The target is a GHKL domain-containing protein from Streptococcus, possibly a single domain of it.

Target sequence: MINIKDEAVKGVLASKILEAQGQSITVHLEVSDVFEVSRMELLDFITVLSIFLDNAIEASLDSSTKQVNVALISGETKVVIVENTIAQESINTVGIFKLGHSSKGEGRGIGLSTVREILGKYPNCSLSTQSKDYRFKQTLKIEDVV

Starting binder sequence: QSKMDKVREFRREALEVLPEIRDKSKDPEERAEGKALLDKLLSMTDEELLADHQAYADIDDIMFNYQPRKRN

The predicted pose of the binder on its target:
Amino acid sequence: MINIKDEAVKGVLASKILEAQGQSITVHLEVSDVFEVSRMELLDFITVLSIFLDNAIEASLDSSTKQVNVALISGETKVVIVENTIAQESINTVGIFKLGHSSKGEGRGIGLSTVREILGKYPNCSLSTQSKDYRFKQTLKIEDVV
Amino acid sequence: QSKMDKVREFRREALEVLPEIRDKSKDPEERAEGKALLDKLLSMTDEELLADHQAYADIDDIMFNYQPRKRN
């Protein structure tokens, strides 16, 4: 965590890692270089990151492996990767970005629909979803064009 | 049933948006991806689209990421 500049980002990560460990989830965090959020409002970034982590923790509990991997990669394009284990070989993503995203949750202010609302404000952000090999991965790219 | 209805609505939207991405995106890589995903979508039934979780996700992602949607 020493490479993460924003104290609020460190706080969110520390809090979610402790929560996950309390539920027997293994968390790996990689920060390759100094990481700083500059081309996205800090509160928006924390909200998106918190949602990714909450979804990853919830989904991994259904899997036997129970693992969450987080990567914060610095550069001209900043990359945030949150990957978790899942109970199935892949996840059907139909409707996951809309209200009623899972059989359990229908909360409007929680989940991936909120992530898309936030990211829609940022033309410099892109979101990618990959699900295979009993993994689910969200990749957020933030173009830091100076 | 509910998921199949969502897939049909998704296909309808994708058939409107992917040609615009193929033809009008300012990013050459995005134009190429739009073409590839459109060609793939046209080769698939609704059942195949529902079952190909990654194809669905890729199409959903490109439609969300496309710059005119994020305009202003």
């Amino acid at each position: 965590m020493i490479n993460i500049k924003d104290e609020a980002v460190k706080g969110v990560l520390a809090s979610k890692i402790l929560e996950a460990q309390g539920q027997s989830i293994t968390v790996h965090l990689e920060v390759s270089d100094v990481f700083e959020v500059s081309r996205m409002e800090l509160l928006d970034f924390i909200t998106v990151l918190s949602i990714f982590l909450d979804n990853a923790i919830e989904a991994s509990l259904d899997s036997s492996t129970k693992q969450v991997n987080v990567a914060l990669i610095s550069g001209e394009t900043k990359v945030v990767i949150v990957e978790n284990t899942i109970a199935q070989e892949s996840i059907n993503t139909v409707g996951i970005f809309k209200l009623g995203h899972s059989s359990k949750g229908e909360g409007r202010g929680i989940g991936l629909s909120t992530v898309r609302e936030i990211l829609g404000k940022y033309p410099n952000c892109s979101l990618s979803t990959q699900s295979k090999d009993y993994r689910f991965k969200q990749t957020l790219k933030i173009e830091d064009v100076v | 049933q509910s998921k199949m209805d969502k897939v049909r609505e998704f296909r309808r939207e994708a058939l409107e948006v992917l040609p615009e991405i193929r033809d009008k995106s300012k990013d050459p890589e995005e134009r190429a991806e739009g073409k590839a995903l459109l060609d793939k979508l046209l080769s698939m039934t609704d059942e195949e689209l529902l079952a190909d979780h990654q194809a669905y996700a890729d199409i959903d992602d490109i439609m969300f990421n496309y710059q005119p949607r994020k305009r202003n």

All structures and outcomes here come from computed predictions, and none reflects a measured affinity.

The first mutant, Q54A+K70A, alters binder helix 4, where Q54 hydrogen-bonds to the backbone of target T129 and S131 and contacts Q130, while K70 bonds to the backbone of target C125. It ranks far lower than the starting design and cannot be placed reliably on the target. Alanine side chains cannot form these bonds, a likely cause, though neither replacement is tested alone.

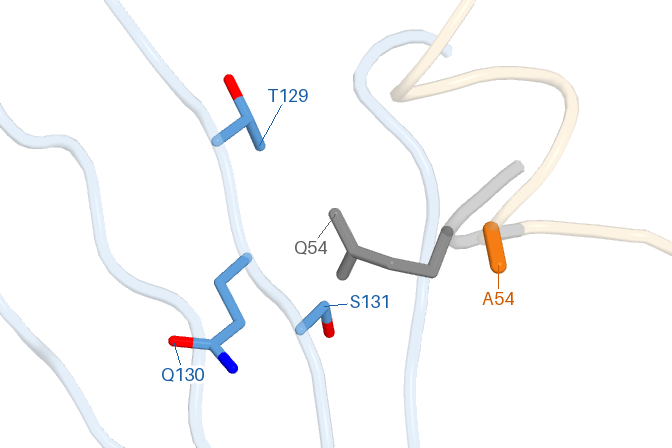
Q54A is shown beside target T129, Q130 and S131, with the old side chain gray, the new one orange and target residues blue. Throughout, dashed lines are the polar contacts of just the one model drawn; only those that persist from model to model count as bonds in the text.

Q54N+Y56H shortens the same glutamine and replaces binder Y56, which rests against target T93 and V94. The result is a large predicted loss, with no dependable binding geometry. Asparagine may fall short of the target backbone, and histidine may cover the loop less well than tyrosine.

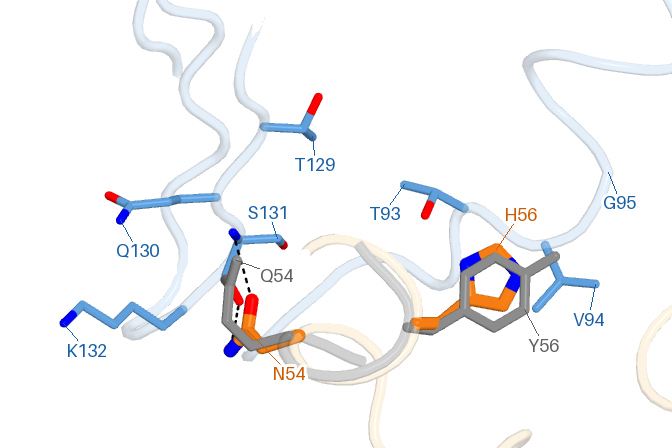
Q54N+Y56H is shown with target T93 to G95 and T129 to K132.

H53R changes a binder loop residue that hydrogen-bonds to target S90 and contacts I91 and N92. This mutant is predicted to bind far worse, and its placement is uncertain. The long, charged arginine probably fits poorly so close to the target loop.

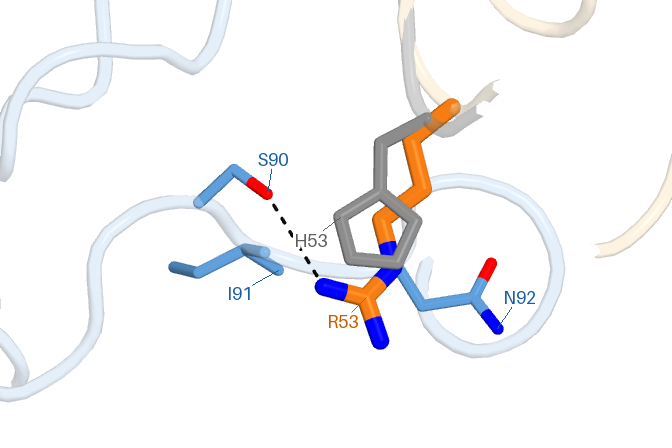
H53R is shown beside target S90, I91 and N92.

A57S adds a hydroxyl to a helix 4 residue that only grazes target T93 and T129. It ranks lower. The binder shifts: S57 meets target T129 and H53 settles against target S90, but Y56 loses target T93. Even a small polar addition here may disturb the seating of the helix.

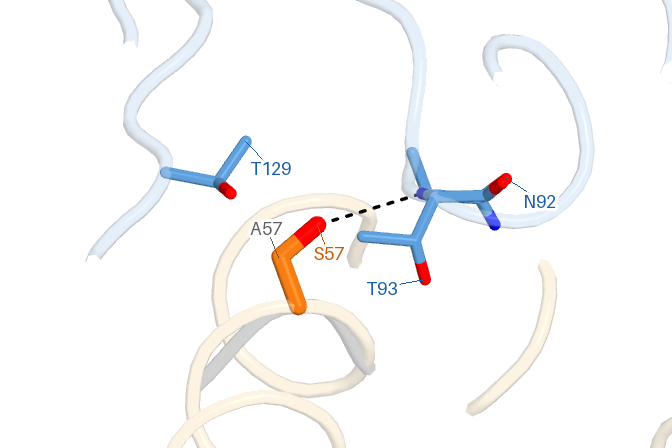
A57S appears with target N92, T93 and T129.

L50G removes a side chain in binder helix 3 that has only marginal contact with target N92 and V94. The replacement is predicted to weaken binding greatly. Glycine makes no consistent target contact, and binder Y56 again loses target T93. Leucine may support the binding surface from within the fold, whereas glycine tends to destabilize helices.

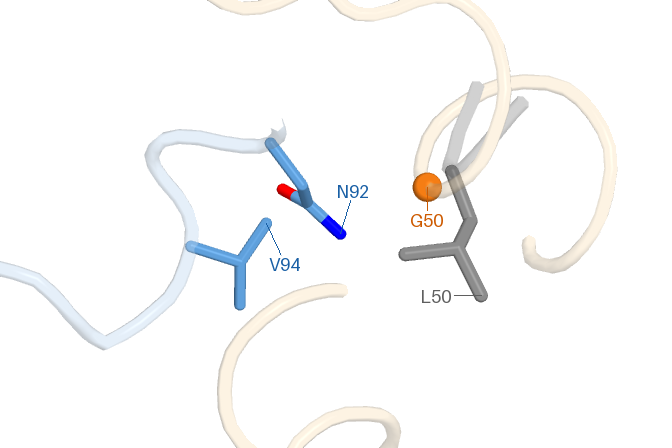
L50G is shown near target N92 and V94.

K6I replaces a lysine in binder helix 1 that lies against target V94. The mutant ranks higher and becomes the parent sequence. I6 contacts target V94 and G95, and binder K3 now reaches V94 too, although binder D61 loses its salt bridge to target R116 and a hydrogen bond to T129. A branched hydrophobic side chain plausibly suits this valine better than lysine does.

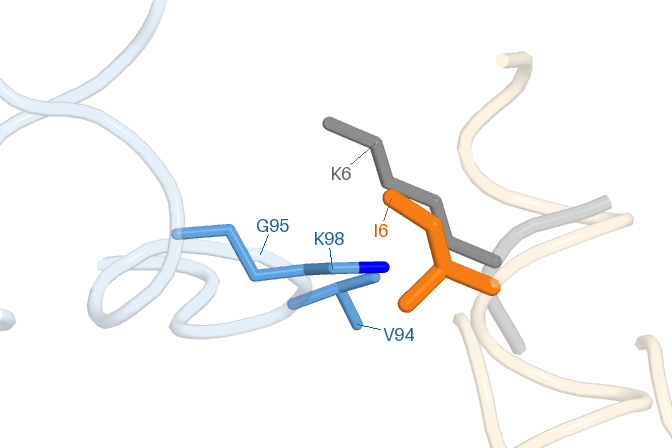
K6I is shown with target V94, G95 and K98.

K3E+H53P reverses the charge of binder K3, next to target V94, and replaces the histidine that meets target S90 to N92. It is predicted to bind worse than the parent sequence. E3 hydrogen-bonds to target N92, while P53 keeps N92 and bonds through its backbone to T93 but gives up S90 and I91. Binder A57 gains target T93, and the D61 salt bridge returns. The lost loop contacts may outweigh these additions, but either replacement could be responsible.

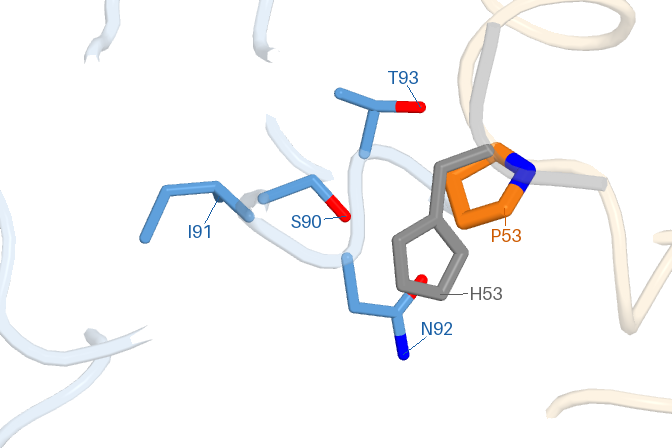
H53P appears beside target S90 to T93.

H53N+P68L exchanges that histidine for asparagine and replaces a helix 4 proline that has no persistent target contact. This is a predicted gain, and both replacements join K6I in the parent sequence. N53 hydrogen-bonds to target S90 and N92 and, through its backbone, to T93. L68 lies against target L119, G120, Y122 and P123. Binder Y56 gains target G95 and A57 gains T93, while binder Q67 loses target P123. A compact amide seems suited to the polar loop, and leucine may both cover nonpolar surface and regularize the helix, though their contributions cannot be separated.

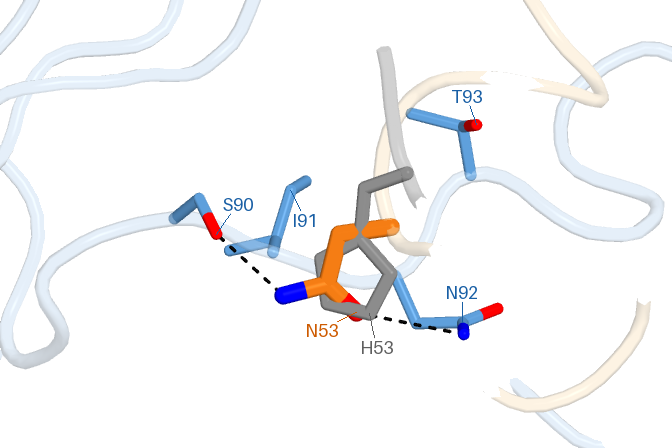
H53N is shown with target S90 to T93.

K3D puts a short acidic residue in place of the helix 1 lysine touching target V94. The mutant ranks lower. D3 still touches V94, but binder I6 and V7 lose it, and I6 trades target K98 for F97. The backbones of binder L49 and L50 gain bonds to target T93, which apparently do not make up for the poorer coverage of V94.

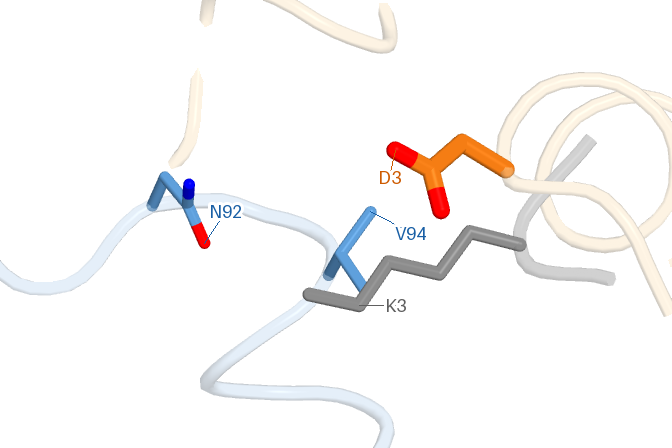
K3D is shown near target N92 and V94.

I6Y+N65H replaces binder I6, now in contact with target V94, G95 and K98, and binder N65, which touches target S126 and bonds to the L127 backbone. Predicted binding is far worse, and no reliable complex emerges. Tyrosine may be too bulky for the loop, or histidine may fail to reproduce the backbone bond.

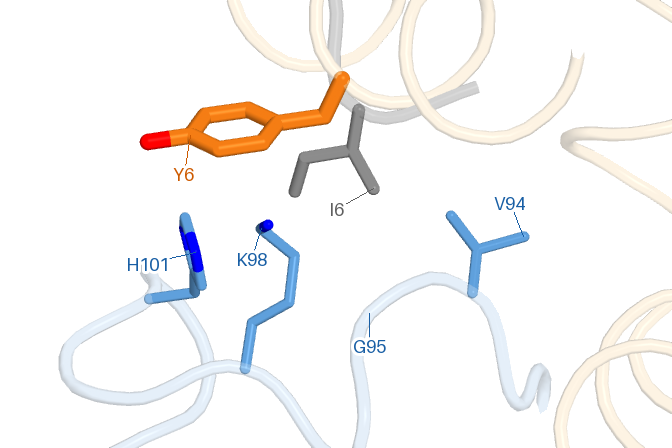
I6Y, overlaid on the earlier design's pose, is shown with target V94, G95, K98 and H101.

D52E+F64L lengthens a binder loop residue that skims target N92 and replaces the helix 4 ring lying against target R116 and L119. A large predicted loss follows. E52 has no lasting target contact, and L64 keeps R116 but exchanges L119 for L127. Binder N53 also loses its backbone bonds to target T93, and Y56 loses G95. Leucine may fill the ring's space poorly, although E52 could equally be disturbing the neighboring N53.

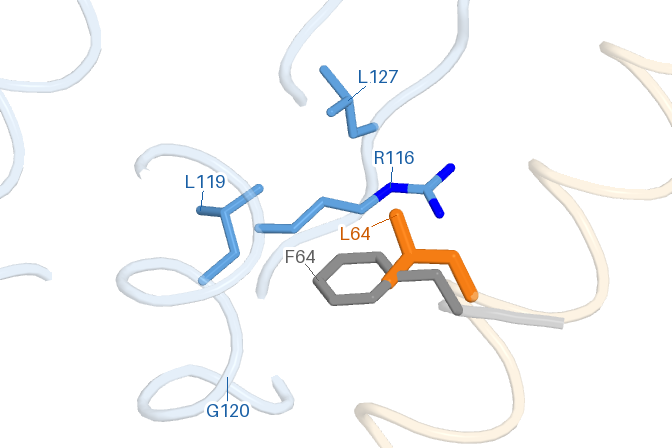
F64L appears with target R116, L119, G120 and L127.

Y56I+D60A alters binder Y56, which covers target T93 to G95, and binder D60, which touches target F97 and forms a salt bridge and a backbone hydrogen bond with R116. It ranks far lower, with no trustworthy placement. Losing the aromatic surface, the charge pairing or both is the likely reason.

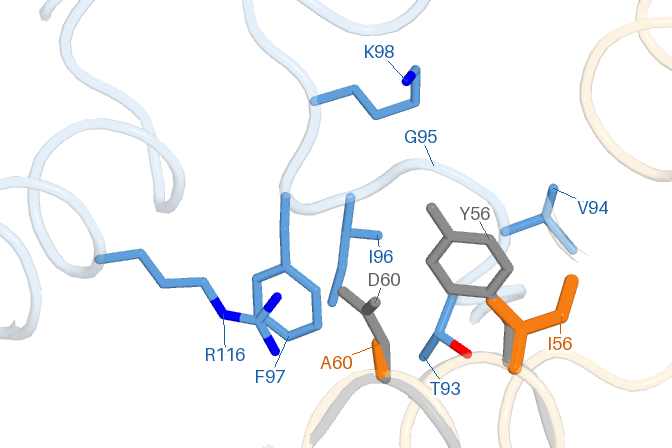
Y56I+D60A, overlaid on the earlier design's pose, is shown with target T93 to K98 and R116.

R69N+N72M changes the binder's C-terminal end, where R69 in helix 4 brushes target P123 and N72 in the following loop rests on it. The pair is predicted to strengthen binding and is carried into the parent sequence. N69 hydrogen-bonds to the backbone of target P123 and C125, and M72 contacts P123 and N124. Binder R71 also gains P123, while A57 loses target T129. The short amide and the flexible nonpolar side chain may together secure this end of the binder.

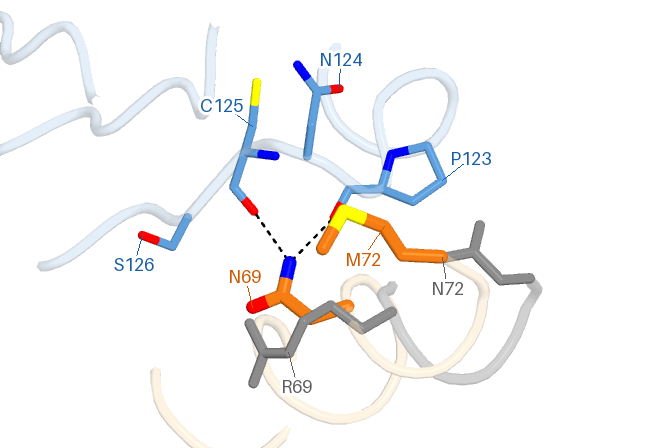
R69N+N72M is shown beside target P123 to S126.

F64E places a carboxylate where the binder's phenylalanine meets target R116 and L119. The mutant is predicted to bind far worse and has no well-defined position on the target. Despite the nearby positive charge, the site probably needs nonpolar bulk against the leucine and the arginine's hydrocarbon stem.

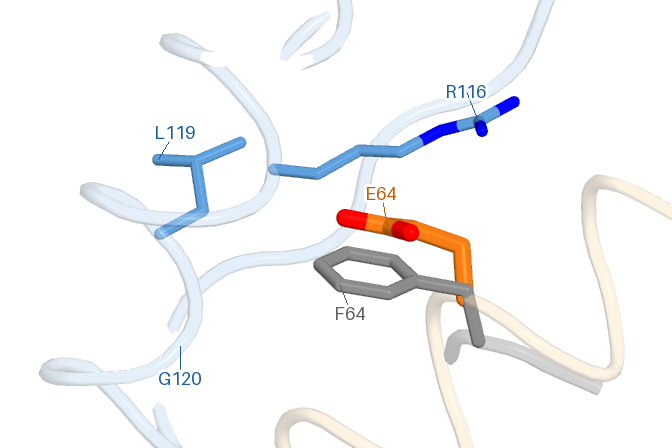
F64E is shown with target R116, L119 and G120.

N53Q adds a methylene to the binder residue that hydrogen-bonds to target S90, N92 and T93. It ranks lower. Q53 retains contact with I91 and N92 and a backbone bond to T93, but loses the bonds to S90 and N92 and the backbone-to-backbone pairing with T93. Since the amide is unchanged, reach appears to be what matters.

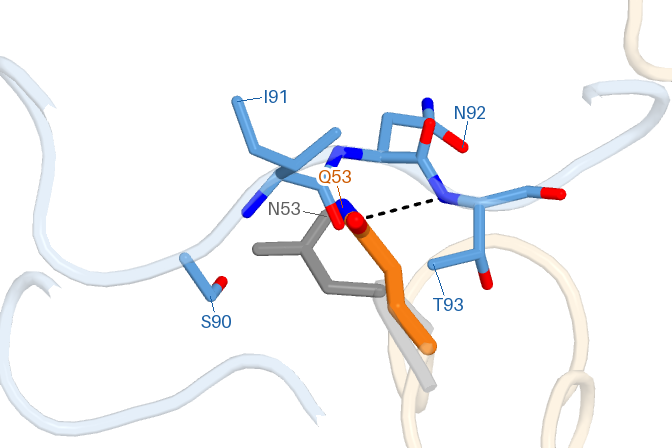
N53Q appears beside target S90 to T93.

K3L+D58V makes hydrophobic replacements at binder K3, which contacts target V94, and D58 in helix 4, which scarcely reaches target T129. The predicted loss is large. L3 only grazes V94 and V58 makes no sustained contact, although binder Q54 gains contact with target S131. These modest changes do not explain the size of the loss.

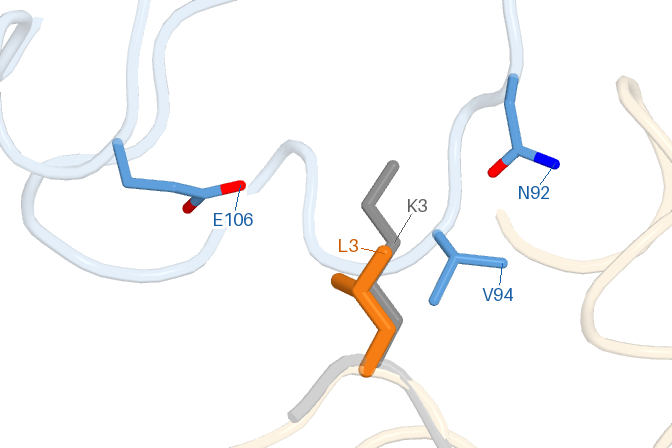
K3L is shown with target N92, V94 and E106.

Q54N+N69G changes binder amides that bond to the target backbone, Q54 at T129 and S131 and N69 at P123 and C125. It ranks far lower than the parent sequence. N54 keeps only a glancing contact with S131, as G69 does with P123. Losing hydrogen bonds at both ends of helix 4 probably loosens it from the target.

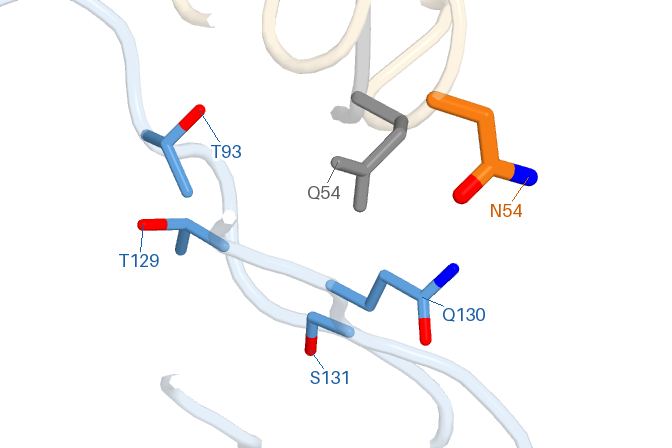
Q54N is shown near target T93 and T129 to S131.

The best design overall is K6I+H53N+P68L+R69N+N72M, which ranks far higher than the start and has a confidently predicted interface.

Final binder sequence: QSKMDIVREFRREALEVLPEIRDKSKDPEERAEGKALLDKLLSMTDEELLADNQAYADIDDIMFNYQLNKRM

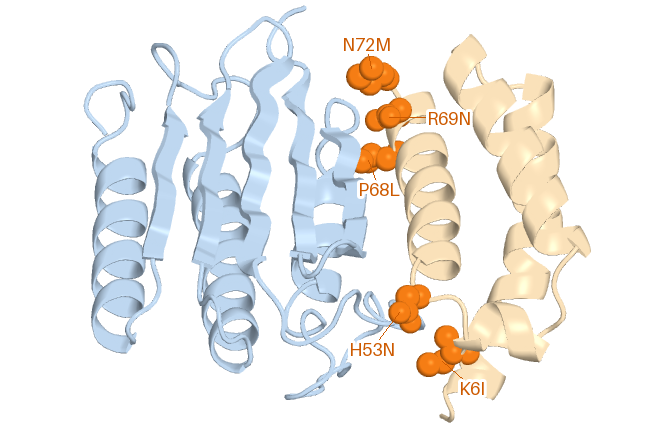
The final complex is shown with the target pale blue, the binder pale orange and side chains that differ from the start as orange spheres.

The predictions favor a binder whose helix 4 offers amides to the backbone in and beside the target's C125 to S131 strand, as Q54, N65 and N69 do. They also favor nonpolar bulk nearby, with binder F64 against target R116 and L119, and L68 and M72 around target P123. Acidic D60 and D61 both pair with target R116 in the final model. At the target's S90 to G95 loop, the preferred binder has a short amide at 53, an aromatic ring at 56 and alanine at 57, with K3, I6, V7 and L50 gathered around target V94. Several of these preferences rest on paired replacements or modelled contacts alone.

Single replacements argue against arginine or glutamine at binder position 53, aspartate at 3, glycine at 50, serine at 57 and glutamate at 64. With less certainty, the paired mutants argue against shortening Q54, putting a bulky ring at 6, or trading Y56 or F64 for smaller side chains.